Side-chain replacements in a nanobody against an Imperialibacter HPt domain protein

The surface that this nanobody covered on the Imperialibacter HPt domain-containing protein was mostly helical, with aromatic and aliphatic side chains flanked by acidic ones. All structures and outcomes here were computed, and none was measured in an experiment.

Target sequence: MNTAVTLEQPKPLNIDFSIYTDDDQEFKKELCLLLVDNVKELHAALQESVQAGNLATFSATCHKVAVSIDMIDDHHVNTLIEKVKDAFYAQHPLLIAQYTSRLSAALLQLVIDIEAEIAMR

Starting nanobody: QVQLVESGGGSAQPGGSLRLSCAVSGSIFNIKAYGWFRQAPGKQRELVARIITGLDLTNYADSVKGRFTISRDNGWNTVYLQSNSLKPEDSAVYYCNVIPKDPRDGRLSDYWGQGTQVTVSS

Folding the sequences together gives this model.
Amino acid sequence: MNTAVTLEQPKPLNIDFSIYTDDDQEFKKELCLLLVDNVKELHAALQESVQAGNLATFSATCHKVAVSIDMIDDHHVNTLIEKVKDAFYAQHPLLIAQYTSRLSAALLQLVIDIEAEIAMR
Amino acid sequence: QVQLVESGGGSAQPGGSLRLSCAVSGSIFNIKAYGWFRQAPGKQRELVARIITGLDLTNYADSVKGRFTISRDNGWNTVYLQSNSLKPEDSAVYYCNVIPKDPRDGRLSDYWGQGTQVTVSS
């Protein structure tokens, strides 16, 4: 979230919460909080891998939170995850910088989008 | 192509227990959630319990909390409902349901069992 002058705009999510939660709003909040925690963990792992210059932490965390990422099924995020992996395998410094920056921003936006679902009734 | 087979229904005394099972077979992969629903005569079908696979996150109807437990078998696509401290108001037809990886392809209406009767004597 930004300053009081501007507001971040949540984007629609691909996940249909109603089929998982049967319209139970307390259960939806519980699910969303778990998803947010996992996305934040993946974002932190990405930053650690960038600093370390290798994918070890990021790849391990991708496996750990795979169920959450698959359930969210955000095409933009999923594409960027693969682009980051490809850039590291190619040892391409400019593509690494480009795609890790874009994935970092996409993961932070995803947190905003899921948190907006917690606020909805 | 996908089959859900419920078992474990029957008659019980008040305070008794039953364990319902639902085995899912056929061409289905990566089941995202299992659910148990029930319908008593003259009432609408209601959620009893839901489990989201891989996250082990569960939800229960208020009327069964503390008495019923949903669980699943990691390797066999099977969901269970352990139903303890049964009451006459628990009498209903119980249905299992699954949510597949891509629910758009297999609408929720396509992934239900035939139901199993639970009858608790008064």

Residues are numbered sequentially along each chain, without an antibody numbering scheme. At the start, the binder's CDR2 lay against target F27, L31 and their neighbors, while CDR1 and CDR3 reached target I19, Y20 and D70. Each trial made replacements in the binder and was compared with the parent, the best design up to that point.

1. L57→V brought a large decline from the parent in predicted affinity. In CDR2, L57 had rested against target F27, E30 and L31, and with valine no reliable complex could be modelled. The shorter side chain, branched nearer the backbone, probably fitted this patch poorly.

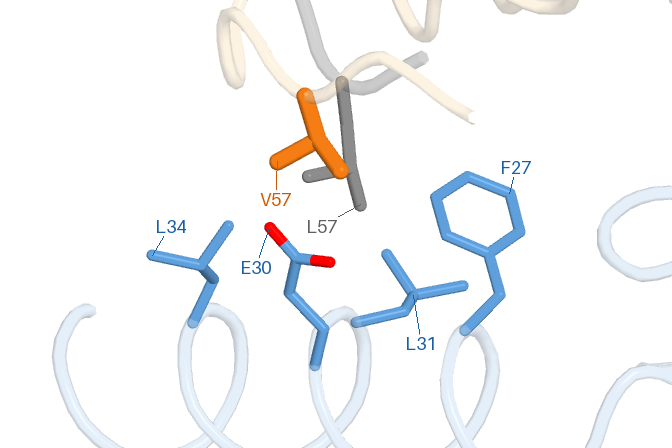
L57→V beside target F27, E30, L31 and L34, with the old side chain gray, the new one orange and target residues blue. These views use one predicted model apiece and draw its polar contacts as dashes; the text follows the consensus of the predictions, so the two can differ.

2. Under R50→H, L55→I and I99→P together, predicted affinity moved sharply downward. In CDR2, R50 had formed a salt bridge with target D22, and L55 had met target L34, V67 and M71. In CDR3, I99 had covered target I19 and Y20. The variant had no dependable placement, and the loss could not be assigned to one replacement.

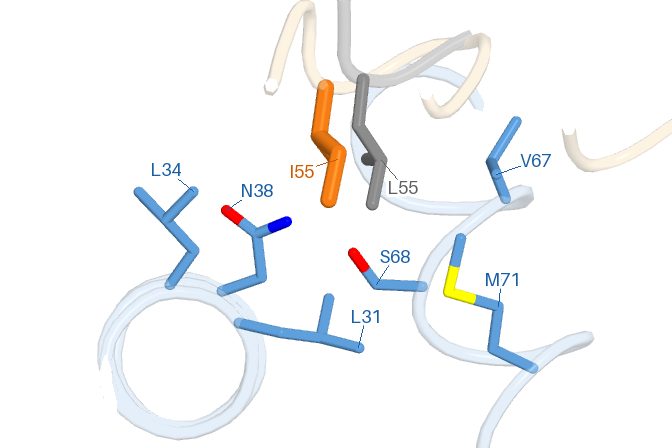
L55→I near target L34, V67 and M71.

3. For K32→L, the computed change in binding was an increase. This CDR1 lysine had touched target Y20 and paired with D70. Leucine gave up the salt bridge but lay against target Y20, D70 and M71, while binder N30 gained a hydrogen bond to target D70. Although CDR2 lost some packing, a nonpolar side chain seemed better suited between tyrosine and methionine. L32 was carried forward.

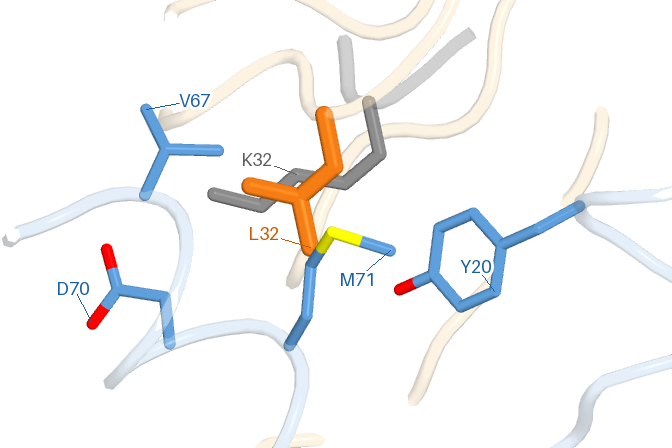
K32→L among target Y20, V67, D70 and M71.

4. L57→D gave a steep decline in predicted affinity. The leucine had contacted target F27, E30, L31 and L34, and the variant could not be placed with confidence. A carboxylate would be expected to fare badly against nonpolar side chains and beside a glutamate.

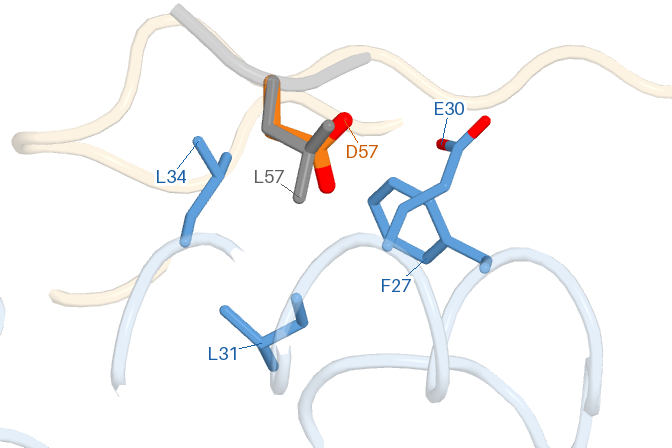
L57→D laid onto the parent's pose, with target F27, E30, L31 and L34.

5. Under R50→H alone, modelled affinity fell a long way. The arginine had bridged to target D22 and hydrogen-bonded to the backbone of target I19. Histidine, shorter and usually neutral, presumably could not take over these roles, and no convincing complex emerged. This replacement could by itself have accounted for trial 2.

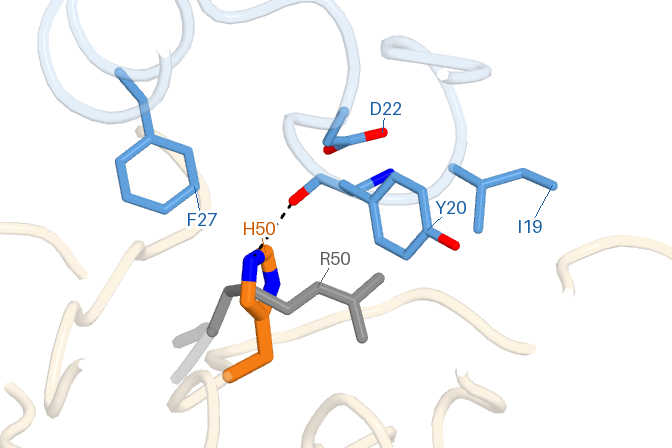
R50→H near target I19, Y20, D22 and F27.

6. For N30→F, R50→H and D110→S, the predicted change in binding was a large decrease. Phenylalanine could not supply the hydrogen bond from CDR1 N30 to target D70, and D110 in CDR3 had no lasting contact to lose. The pose was again uncertain. Since R50→H was so costly alone, little could be learned about its companions.

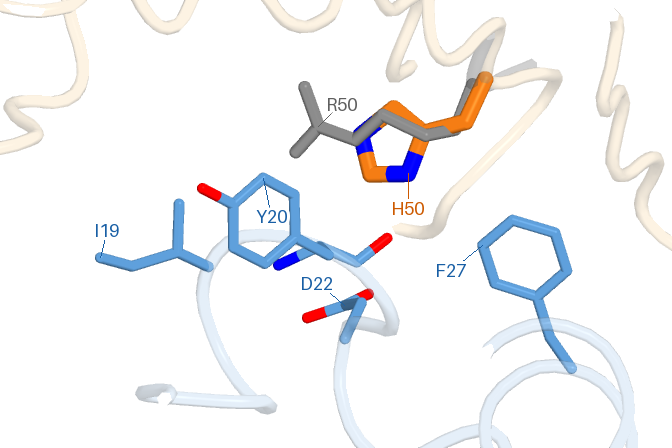
R50→H with target I19, Y20, D22 and F27.

7. L32→R produced a decline from the parent in computed affinity. Arginine touched target Y20, V67 and M71 but made no salt bridge with D70, and the hydrogen bonds from binder N30 and K101 to that aspartate disappeared. Like the original lysine, a long charged side chain apparently suited this spot less well than leucine.

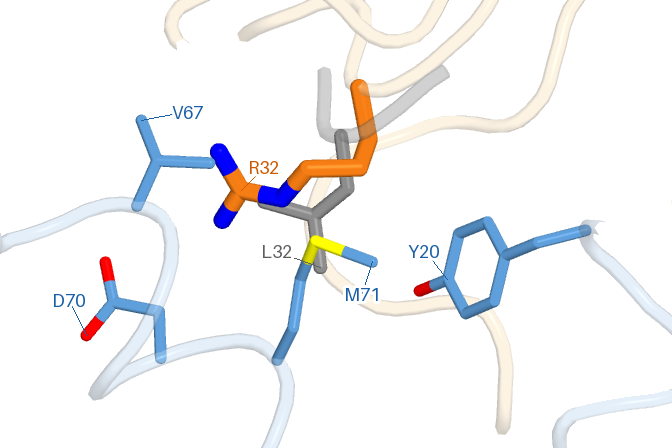
L32→R among target Y20, V67, D70 and M71.

8. Under G54→D, predicted affinity dropped steeply. This CDR2 glycine had only grazed target V67. Aspartate pressed against that valine, and binder R50 lost its salt bridge with target D22. Placing a charge on a nonpolar surface, or losing glycine's backbone freedom, may have unsettled the loop.

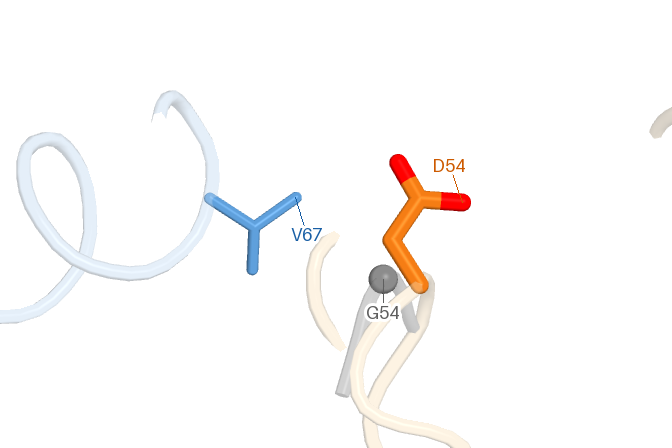
G54→D next to target V67.

9. For L55→P, the modelled change in binding was a large decrease. Leucine had lightly brushed target L31, L34, N38, S68 and M71. Proline settled against L34, but the bridge from binder R50 to target D22 was lost. The ring's constraint on the CDR2 backbone was a plausible cause.

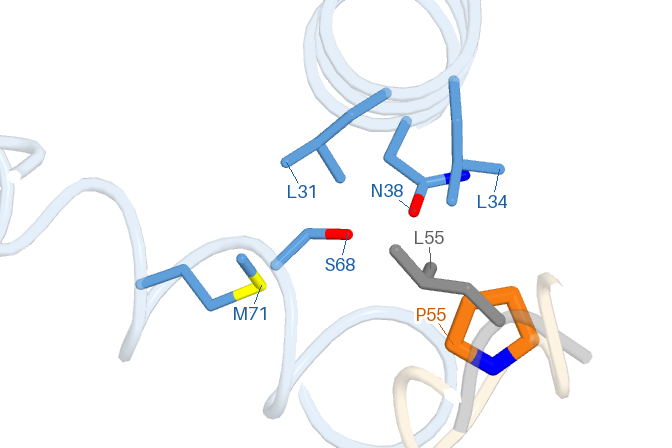
L55→P near target L31, L34, N38, S68 and M71.

10. L57→I led to a large decline in predicted affinity. Isoleucine still met target F27, L31 and L34 but no longer E30, and binder R50 and K101 lost their contacts with target D22 and D73, respectively. Because the two side chains are isomers, this suggested that shape mattered here as well as hydrophobicity.

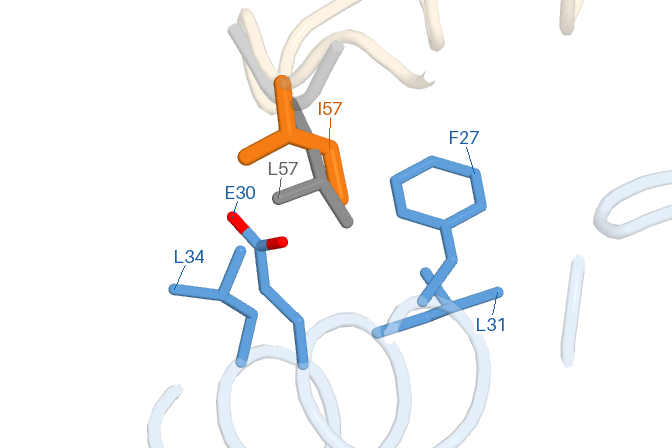
L57→I against target F27, E30, L31 and L34.

11. Under N30→R, predicted affinity moved sharply upward. The asparagine's hydrogen bond to target D70 became a salt bridge, although binder K101 lost contact with the target's D70 backbone and with D73. A long, positively charged side chain probably complemented this acidic edge better. R30 joined L32 in the parent.

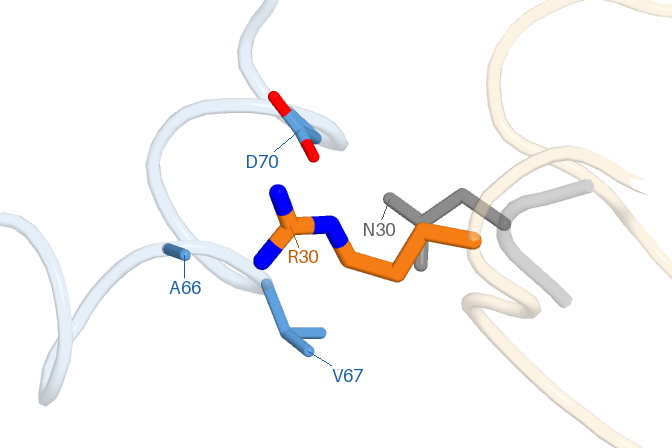
N30→R near target A66, V67 and D70.

12. For T53→A, L108→I and D110→P, the computed change in binding was an increase. In CDR2, alanine gave up threonine's faint contact with target V67. In CDR3, position 108 went from grazing target I19 to packing against D73, and P110 met I19 where aspartate had made no steady contact. Binder A33, R50 and I52 also gained packing on target Y20, F27 and L31, respectively. Fuller coverage of the nonpolar surface may have helped, but no single replacement could be credited. All three were kept.

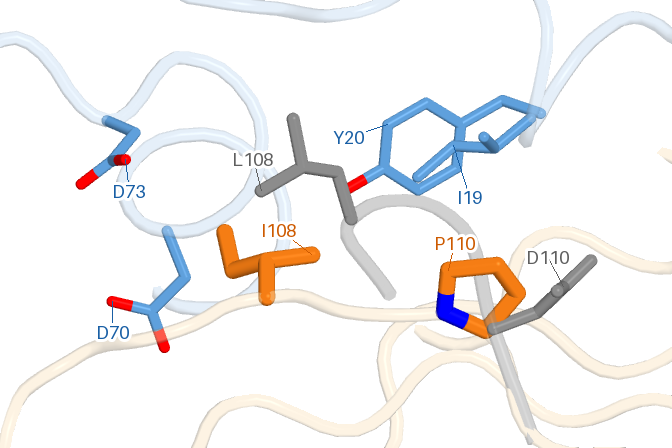
L108→I and D110→P with target I19, Y20, D70 and D73, the old binder laid onto the new pose.

13. I52→L caused a decline from the parent in predicted affinity. Both isomers touched target Y20, F27, L31 and M71 from CDR2, but binder A33 left target Y20, and R50 lost its hydrogen bond to the target's I19 backbone. The altered branching may have displaced these neighbors.

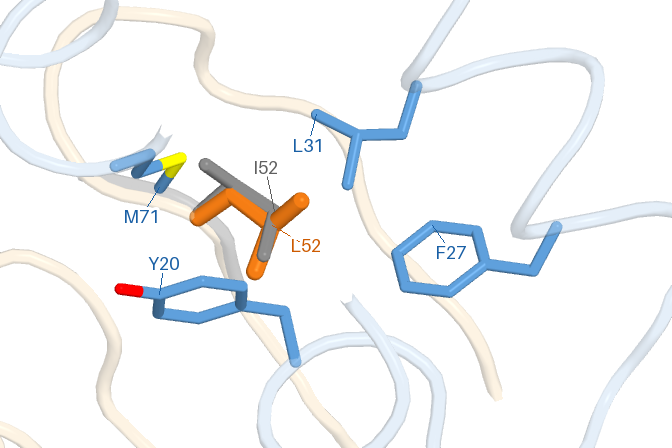
I52→L among target Y20, F27, L31 and M71.

14. Under S109→T, modelled affinity stayed about where it was. Neither residue at this CDR3 position made steady contact with the target, which likely explained the tolerance. Binder R30 gained some packing against target D70, but the parent was retained.

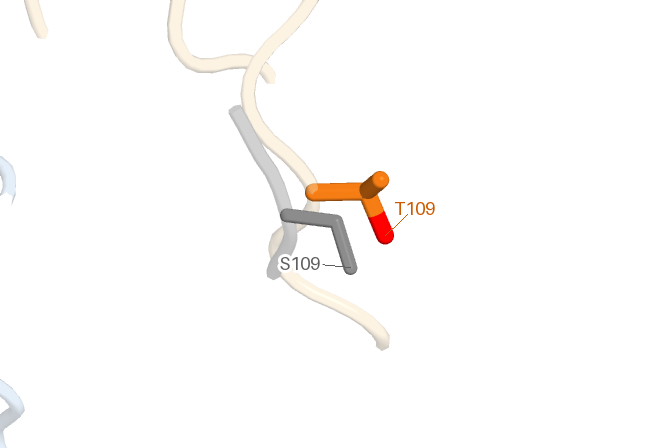
S109→T, with no target residue close enough to be drawn.

15. For L32→R, N59→M and K101→Q, the predicted change in binding was a large decrease. R32 left target Y20 and V67 and paired with D70, while Q101 in CDR3 traded lysine's salt bridge with that aspartate for a backbone hydrogen bond. In CDR2, M59 still touched target D24 and F27 but lacked asparagine's hydrogen bond to D24. Binder R30 and R50 also lost their salt bridges. The new ion pair apparently could not offset these losses, though only L32→R had been tried alone.

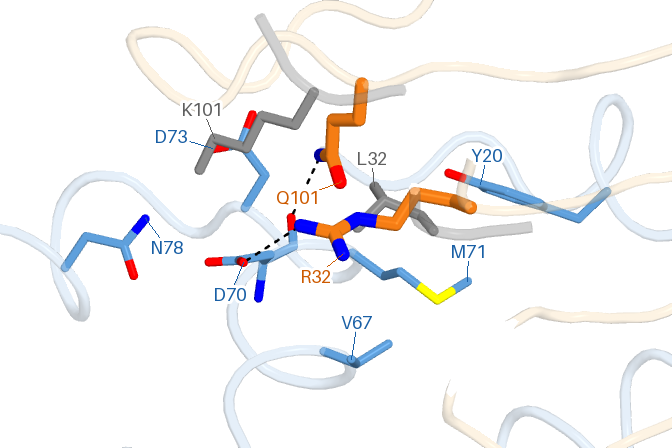
L32→R and K101→Q near target Y20, D70, M71 and D73.

16. I99→L brought a decline in computed affinity. Leucine kept the contacts with target I19 and Y20, but binder A33, R50 and I52 lost the packing they had gained in trial 12. Isoleucine's shape may have let the surrounding residues sit closer.

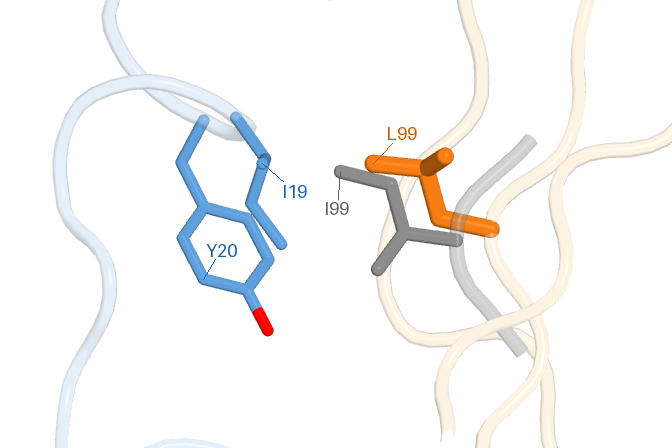
I99→L against target I19 and Y20.

17. Under R30→G, A53→V and I108→L, predicted affinity moved downward. Glycine lost the arginine's salt bridge to target D70 and its packing on A66 and V67. V53 barely reached target V67, and L108 lay against target I19 instead of D73. Given trial 11, losing R30 probably contributed, although it was not isolated here.

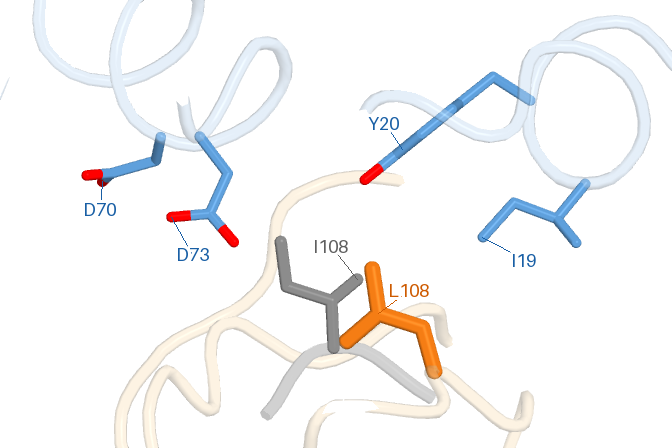
I108→L near target I19, Y20, D70 and D73.

18. For L32→V, N59→D and I99→K, the modelled change in binding was a large decrease. Valine kept only target Y20 among leucine's partners. D59 lost the hydrogen bond to target D24 and put a negative charge near both D24 and E30. K99 gained a salt bridge to target D22 and a hydrogen bond to the I19 backbone, but left Y20. Thinner packing and charge repulsion were plausible causes that could not be separated.

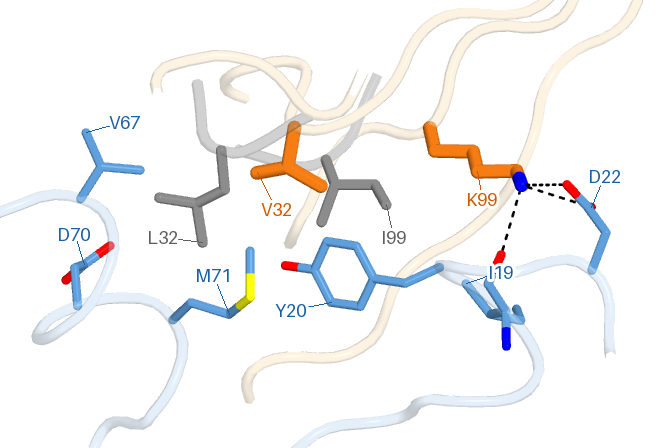
L32→V and I99→K near target I19, Y20, D22, D70 and M71.

The best design overall came from trial 12 and carried N30→R, K32→L, T53→A, L108→I and D110→P. Its predicted affinity was far above that of the start, and its interface was modelled with confidence.

Final nanobody: QVQLVESGGGSAQPGGSLRLSCAVSGSIFRILAYGWFRQAPGKQRELVARIIAGLDLTNYADSVKGRFTISRDNGWNTVYLQSNSLKPEDSAVYYCNVIPKDPRDGRISPYWGQGTQVTVSS

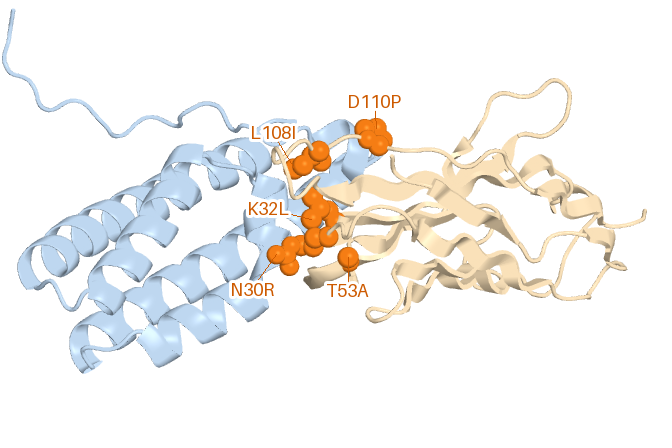
The final complex, with the target pale blue, the binder pale orange and side chains that differ from the start as orange spheres.

The predictions favored a binder with closely fitted nonpolar side chains over target I19, Y20, F27, L31, L34 and M71: leucine at binder positions 32 and 57, and isoleucine at 52 and 99. At the acidic edges they favored arginine, with R30 paired to target D70 and R50 to target D22. Binder K101 and N59 added polar contacts to target D70 and D24, while A53, I108 and P110 were supported only as a group. The changes to avoid, by these predictions, were charged residues at 32, aspartate at 54 or 57, histidine at 50, proline at 55 and valine at 57. Even exchanging leucine and isoleucine at 52, 57 or 99 lowered predicted affinity.